The starting design is a 93-residue helical minibinder set against the UPF0223 protein from Bacillota. Every structure and binding effect here is inferred by computation, not observed in an experiment.

Target: MYDYPLDPSWSIDEITTVIALYNAVEKAYEGGIARHEFMNAYRAFTAIVDSQAMQKQLDRAFEKASSYSIYKVFKEAQKGVEWIQL

Starting design: VNPEEIDYSKWTDAFSEALIDVLDGDEAKGFDELRALKKNPKIIERKKNLVRQVIEILEAKESALEKSGDSAESASQLVKLRRLLRFIKSMVS

A model of the two together, with the target as the first chain:
């Protein structure tokens, strides 16, 4: 059980979009996720958090809390695999 | 393969959809979804930190809306937000 890195100033749409990304990353580590499902969540996330510095900050905070890396899942998706499983 | 394995990710997706439905969509559908989610106490226990974080965020939005809102639209949203808060607090109490 761990806390998600969330910004209280975000709208409900932004918060749920970011939660969806964290959920997709969790799926990738815990049982697998379709590449397109992860990439849809990732693209929505980067549209909300469009600063690379902030994206890295959230990735580090999430990994510290969960042990799961957003970036590593993204790198797996870039390899072109259709099923991502870490 | 364990057929009794709990799908925490599906619950979380549905929780996010329910929040949006109540606040920005079909309110009745959103509360129906929340009632269904409440029937999974083992999942709620695993996800209770997430639920509590959402409660805190919604409480901050409630306070902001109380300070700035003076329109019929903001009053309607405040009512929805208070109902939502009451319900999701009941999920973790």
């Amino acid at each position: 059980m761990y806390d998600y890195p969330l910004d209280p100033s975000w709208s409900i749409d932004e918060i749920t979009t970011v939660i969806a990304l964290y959920n997709a990353v969790e799926k990738a580590y815990e049982g697998g996720i379709a590449r397109h499902e992860f990439m849809n969540a990732y693209r929505a996330f980067t549209a909300i958090v469009d600063s690379q510095a902030m994206q890295k900050q959230l990735d580090r905070a999430f990994e510290k809390a969960s042990s799961y890396s957003i970036y590593k899942v993204f790198k797996e998706a870039q390899k072109g695999v259709e099923w991502i499983q870490l | 393969v364990n057929p009794e394995e709990i799908d925490y990710s599906k619950w979380t997706d549905a929780f996010s959809e329910a929040l949006i439905d109540v606040l920005d969509g079909d309110e009745a559908k959103g509360f129906d979804e929340l009632r269904a989610l409440k029937k999974n106490p083992k999942i709620i226990e695993r996800k209770k930190n997430l639920v509590r974080q959402v409660i805190e965020i919604l409480e901050a939005k409630e306070s902001a809306l109380e300070k700035s809102g003076d329109s019929a639209e903001s009053a309607s949203q405040l009512v929805k937000l208070r109902r939502l808060l009451r319900f999701i607090k009941s999920m973790v109490s």

The binder's helix 1 lies along the target's I12, T16 and N23. Its helix 3 meets the target's N-terminal loop, from M1 to W10, and reaches I15 and I19. Each step changes the best design so far, called the parent sequence, and every change is to the binder.

Are S16->N and E27->S likely to hurt the interaction? Prediction: No, they should help. In helix 1, S16 only rests against the target's T16, whereas N16 also hydrogen-bonds to that residue's backbone and reaches I19. The longer polar side chain plausibly explains the gain, though position 27, which has no steady contact, may contribute. Both changes are carried forward.

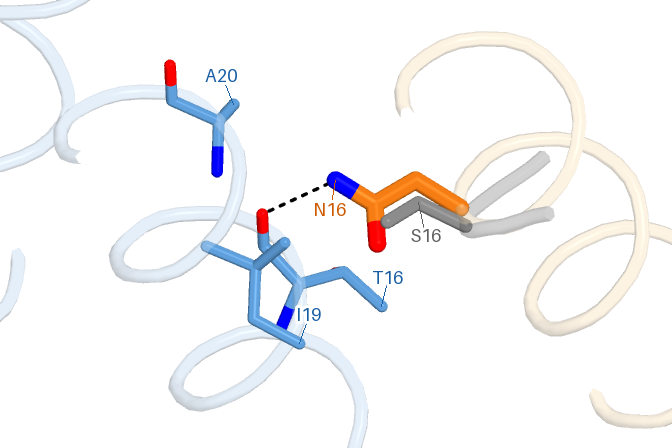
S16->N beside the target's T16, I19 and A20, with the old side chain gray, the new one orange and target residues blue. Dashes in these pictures mark polar contacts in a single prediction; a bond that most other predictions lack is treated as absent in the text.

What do N16->T and Q53->F do to affinity? Prediction: They lower it sharply. Threonine gives up the backbone hydrogen bond at position 16. In helix 3, Q53 lies against the target's D3 and bonds to the backbone of Y4; phenylalanine cannot make that bond and meets Y22 instead as the binder shifts. Either lost bond could matter.

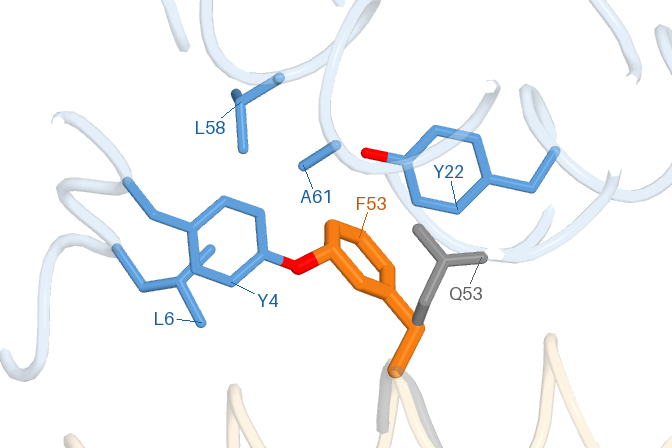
Q53->F near the target's Y4, L6 and Y22, with the old binder laid onto the new pose.

Is the variant with T12->S and I57->L a poorer binder than the parent sequence? Prediction: Yes, much poorer. Without threonine's methyl group, position 12 only grazes the target's N23, and neighbouring binder residue S9 loses its backbone bond there. L57 keeps isoleucine's contacts with the target's L6, P8 and I15, so suspicion leans toward serine.

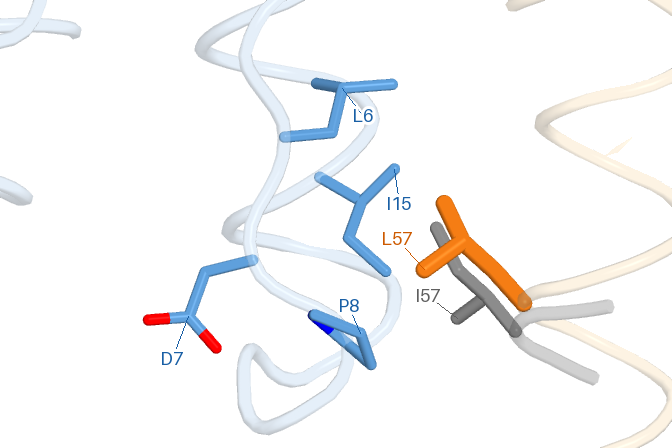
I57->L with the target's L6, D7, P8 and I15.

Do N16->F and L58->I improve binding? Prediction: No, it is far worse. F16 touches the target's I15, T16 and I19 but forfeits the hydrogen bond, while the binder's S9 and T12 lose hold of N23. The ring may be too bulky for helix 1 to settle. Position 58 loses only a faint touch on the target's I12.

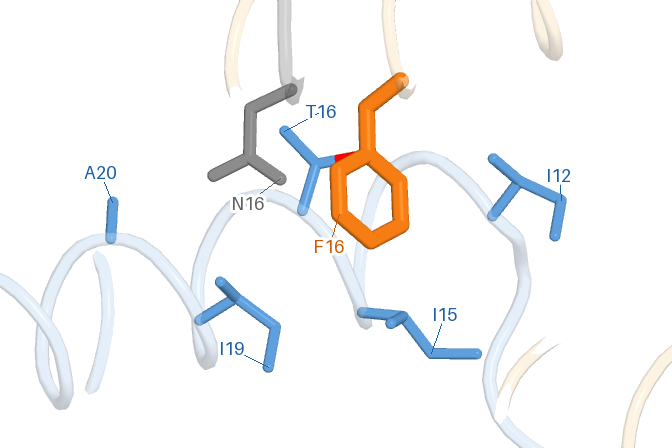
N16->F among the target's I12, I15, T16, I19 and A20.

What consequence do S9->A and K61->Y have for binding? Prediction: It is essentially unchanged. A9 keeps serine's backbone bond to the target's N23 and its contact with K27. Y61 trades lysine's bonds to the backbone of the target's P8 and W10 for bonds along W10, S11 and I12, apparently a fair exchange. The parent sequence stays.

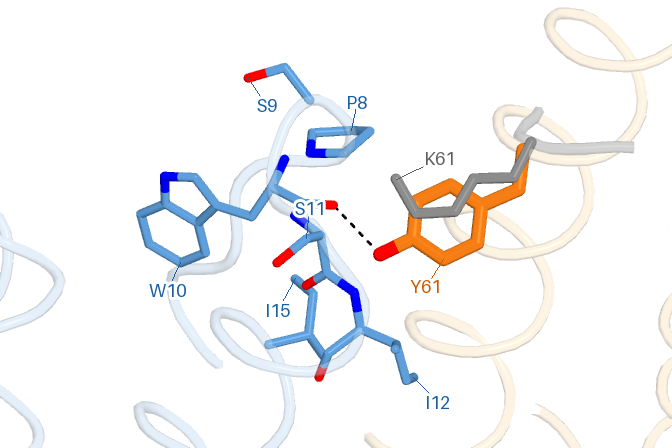
K61->Y beside the target's P8, W10, S11 and I12.

Would E17->R and D24->V harm the interaction? Prediction: No, it probably stays the same. Position 17 has no steady target contact either way. Valine removes a negative charge near the target's D13 and brushes I12, with no net benefit, so neither change is kept.

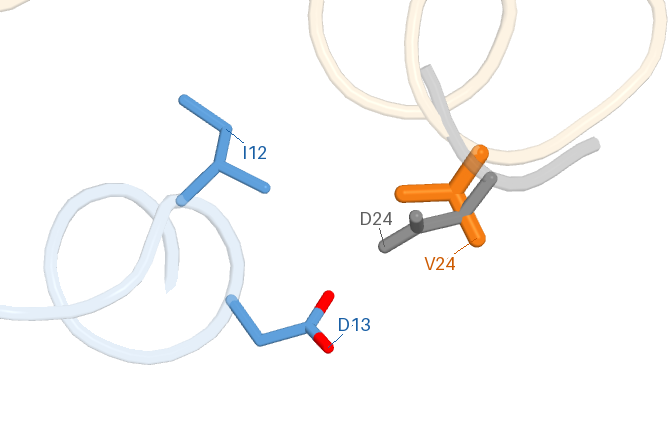
D24->V near the target's I12 and D13.

How do R46->E and Q53->E affect affinity? Prediction: They reduce it greatly. Position 46 just skims the target's M1 before and after. E53 touches the target's L6 but loses the bond to Y4's backbone and puts a negative charge beside D3. Repulsion from this acidic loop is a likely cause.

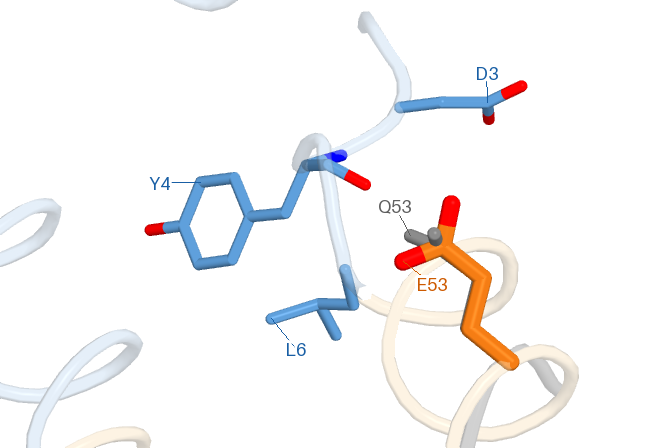
Q53->E beside the target's D3, Y4 and L6.

Do L19->K and N49->V make a poorer binder? Prediction: Yes, by a wide margin. L19 sits against the target's T16, which lysine hardly reaches. N49 lies on the target's M1 and hydrogen-bonds to D3, while valine only grazes M1 and Y2. The binder shifts and helix 1 loses its bonds to N23; either change could be responsible.

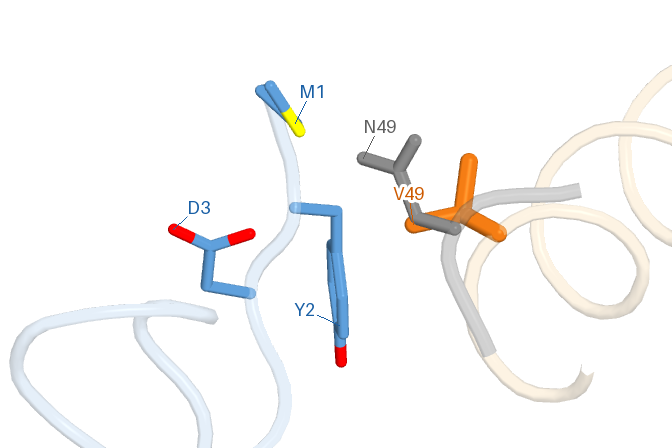
N49->V with the target's M1, Y2 and D3.

Does the binder hold on better with D13->Y and K61->M? Prediction: No, far worse. In the parent sequence, the binder's D13 hydrogen-bonds to the target's N23 and pairs with K27, while K61 bonds to the loop backbone. Tyrosine lacks the charge and methionine the hydrogen-bond donor, but the variant has no reliable placement from which to read new contacts.

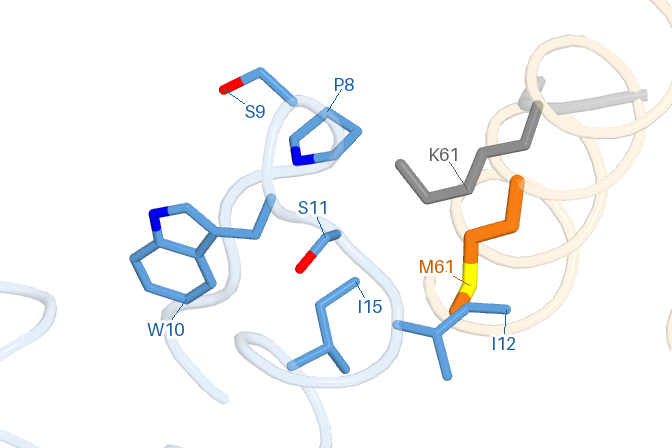
K61->M near the target's P8, W10 and S11.

What follows from E17->R together with K38->L? Prediction: Binding becomes stronger. Neither position, in helices 1 and 2 respectively, steadily touches the target before or after. Elsewhere, the binder's R52 gains a salt bridge to the target's D3 and S9 a hydrogen bond to N23, while salt bridges to the target's K27 and E26 disappear. The effect seems indirect, and E17->R brought no gain alongside D24->V. Both changes enter the parent sequence.

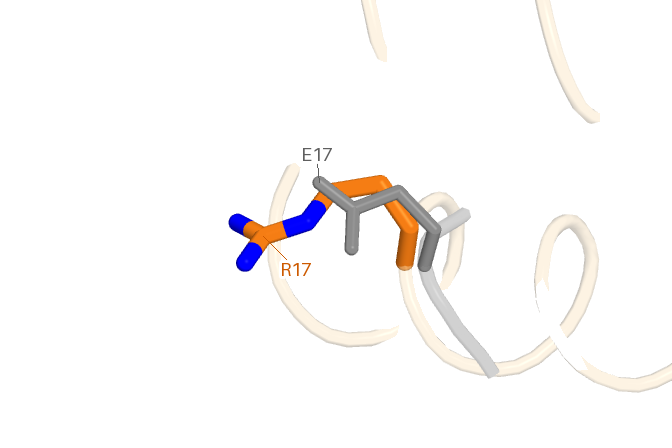
E17->R, with no target residue close enough to draw.

Might D21->K and Q77->E weaken the interaction? Prediction: No, it should stay about the same. These positions in helices 1 and 4 make no lasting contact with either charge. The binder's D13 regains its salt bridge to the target's K27 without evident benefit, and the changes are dropped.

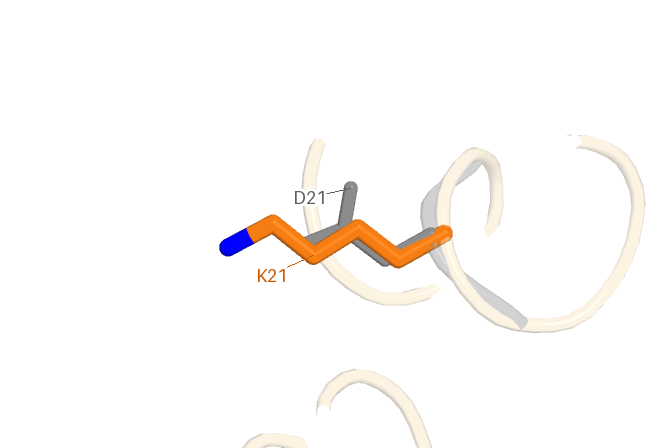
D21->K, with no target residue within drawing range.

What happens to affinity with L19->F and S90->P? Prediction: It falls. L19 has no steady contact in this parent sequence, whereas F19 reaches the target's I12 and T16. However, the binder shifts and its S9 lets go of N23 and K27. Proline, away from the interface, may also distort helix 4.

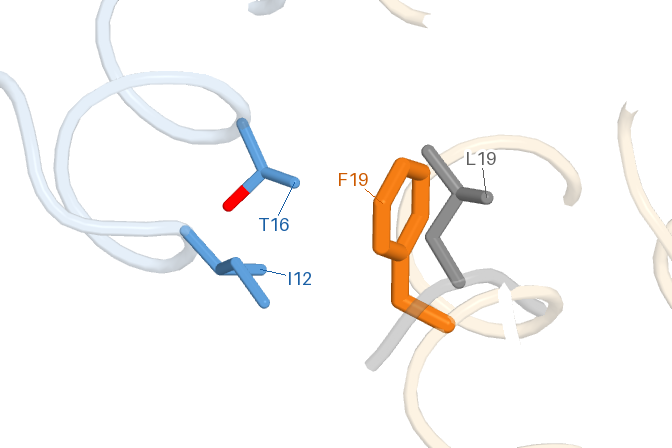
L19->F beside the target's I12 and T16.

Is the G30->L and S71->L variant a poorer binder? Prediction: Yes, far poorer. Neither site, in helix 2 and a loop, holds the target before or after, yet the binder moves and its R52 loses the target's D3. Bulky leucines might disturb the fold; direct contacts offer no explanation.

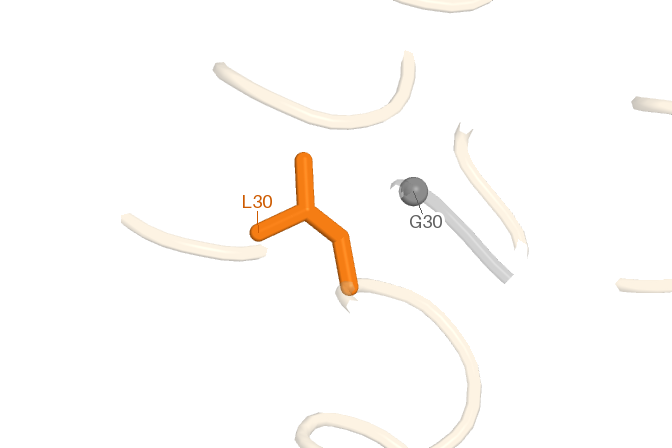
G30->L, with the old binder laid onto the new pose and no target residue near enough to draw.

Do T12->S and D24->V strengthen binding? Prediction: No, it is much worse. T12 normally rests on the target's N23 and D24 sits near the target's D13, but this variant cannot be placed with confidence. Since D24->V was tolerated earlier and both variants containing S12 fare badly, the missing methyl is the likelier culprit.

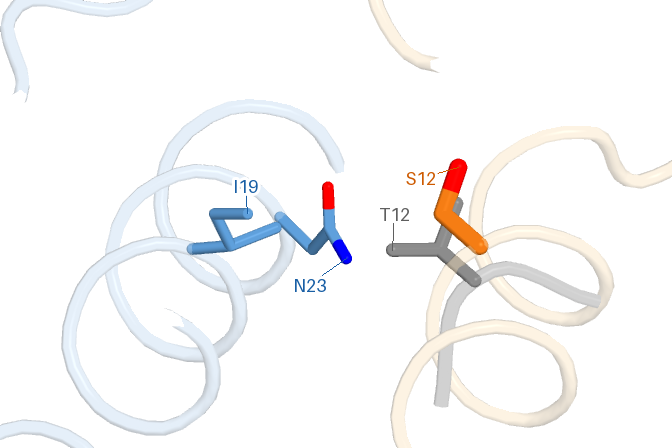
T12->S near the target's I19 and N23.

What consequence do R46->Y and I57->V have? Prediction: Binding becomes far weaker. Y46 rests more fully on the target's M1 than arginine does. The smaller V57 keeps the target's P8 and I15 but loses L6, perhaps underfilling this hydrophobic patch.

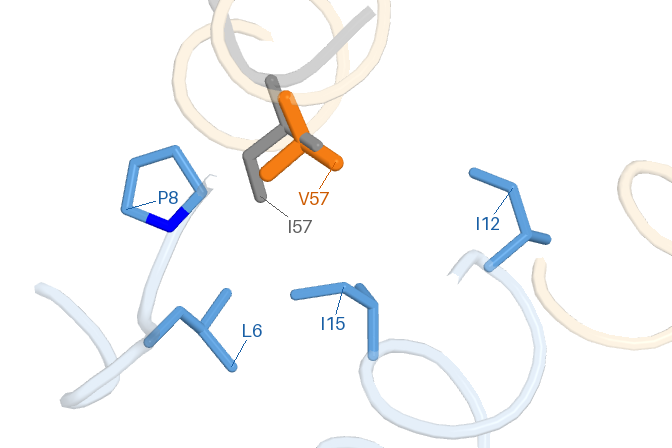
I57->V with the target's L6, P8, I12 and I15.

Is pairing L23->T with I57->V likely to hurt? Prediction: Yes, it likely does. T23 still touches the target's I12, and this time V57 keeps L6, P8 and I15 and adds D7. Lost contacts therefore cannot explain the decline, although smaller side chains may fit less snugly.

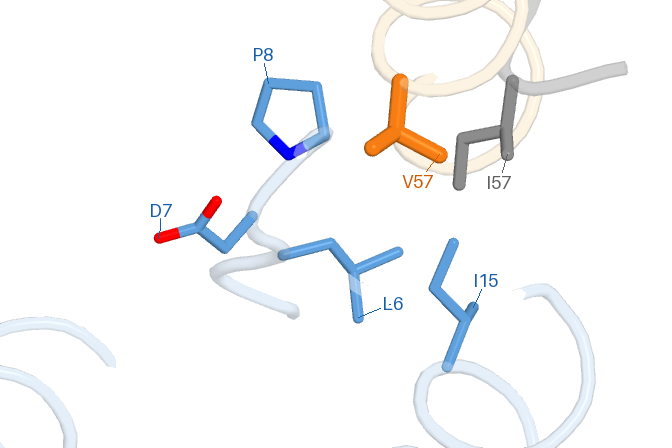
I57->V beside the target's L6, D7, P8 and I15.

What do A14->E and F15->E do to affinity? Prediction: They lower it steeply. Neither position steadily contacts the target in either form, but the binder shifts and its S9 loses N23 and K27. Replacing hydrophobic residues with acids may unsettle helix 1.

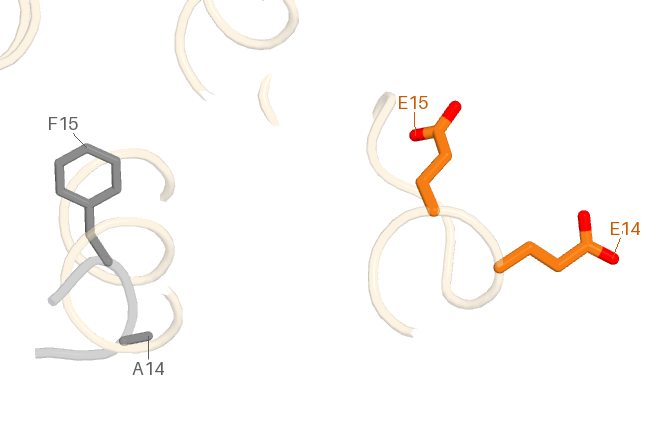
A14->E and F15->E, with the old binder laid onto the new pose and no target residue close enough to draw.

Does the variant with G25->A and S90->P bind more poorly? Prediction: Yes, it does. Both sites stay clear of the interface, yet the binder's R52 loses its bridge to the target's D3. Both P90 variants decline, consistent with helix disruption, though losing the loop glycine could also matter.

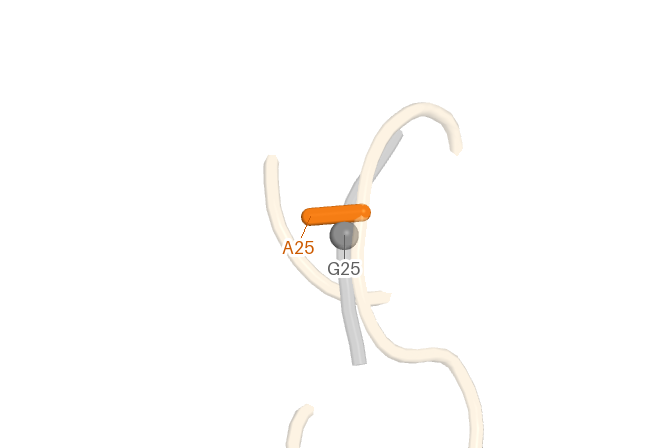
G25->A, with no target residue near enough to show.

The best design overall carries S16->N, E27->S, E17->R and K38->L. It is predicted to bind far better than the start, with a confidently modelled interface.

Final design: VNPEEIDYSKWTDAFNRALIDVLDGDSAKGFDELRALLKNPKIIERKKNLVRQVIEILEAKESALEKSGDSAESASQLVKLRRLLRFIKSMVS

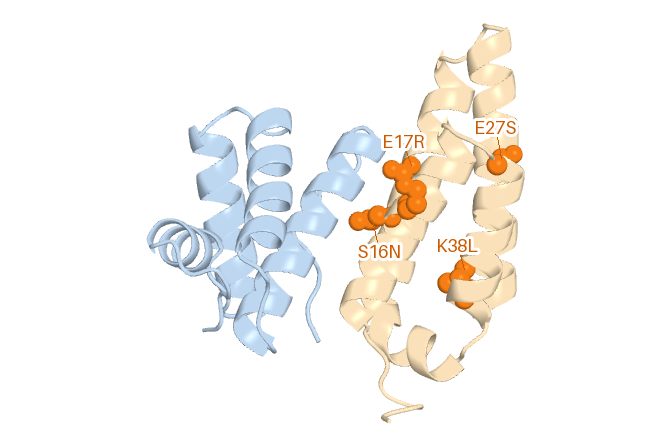
The final complex, with the target pale blue, the binder pale orange and side chains that differ from the start as orange spheres.

What does this target want from a binder? Because the changes come in pairs, single-residue lessons remain inferences. In helix 1, the predictions favor asparagine at 16, bonding to the backbone of the target's T16, with T12 and D13 against the target's N23. Hydrophobic I20 and L23 cover the target's T16 and I12, and position 9 accepts serine or alanine.

In helix 3, they favor polar N49, positive R52 and neutral Q53 around the target's D3 and Y4. L50 and I57 supply hydrophobic bulk, the first against the target's Y4 and I19, the second against L6, P8 and I15. Position 61 suits a donor to the loop backbone, whether lysine or tyrosine.

The predictions discourage shrinking positions 12 or 57, giving up the hydrogen bonds at 16 or 53, and placing an acid beside the target's D3. They also caution against changes that could disturb the binder's own fold, such as proline in a helix or charge in place of F15, even away from the interface.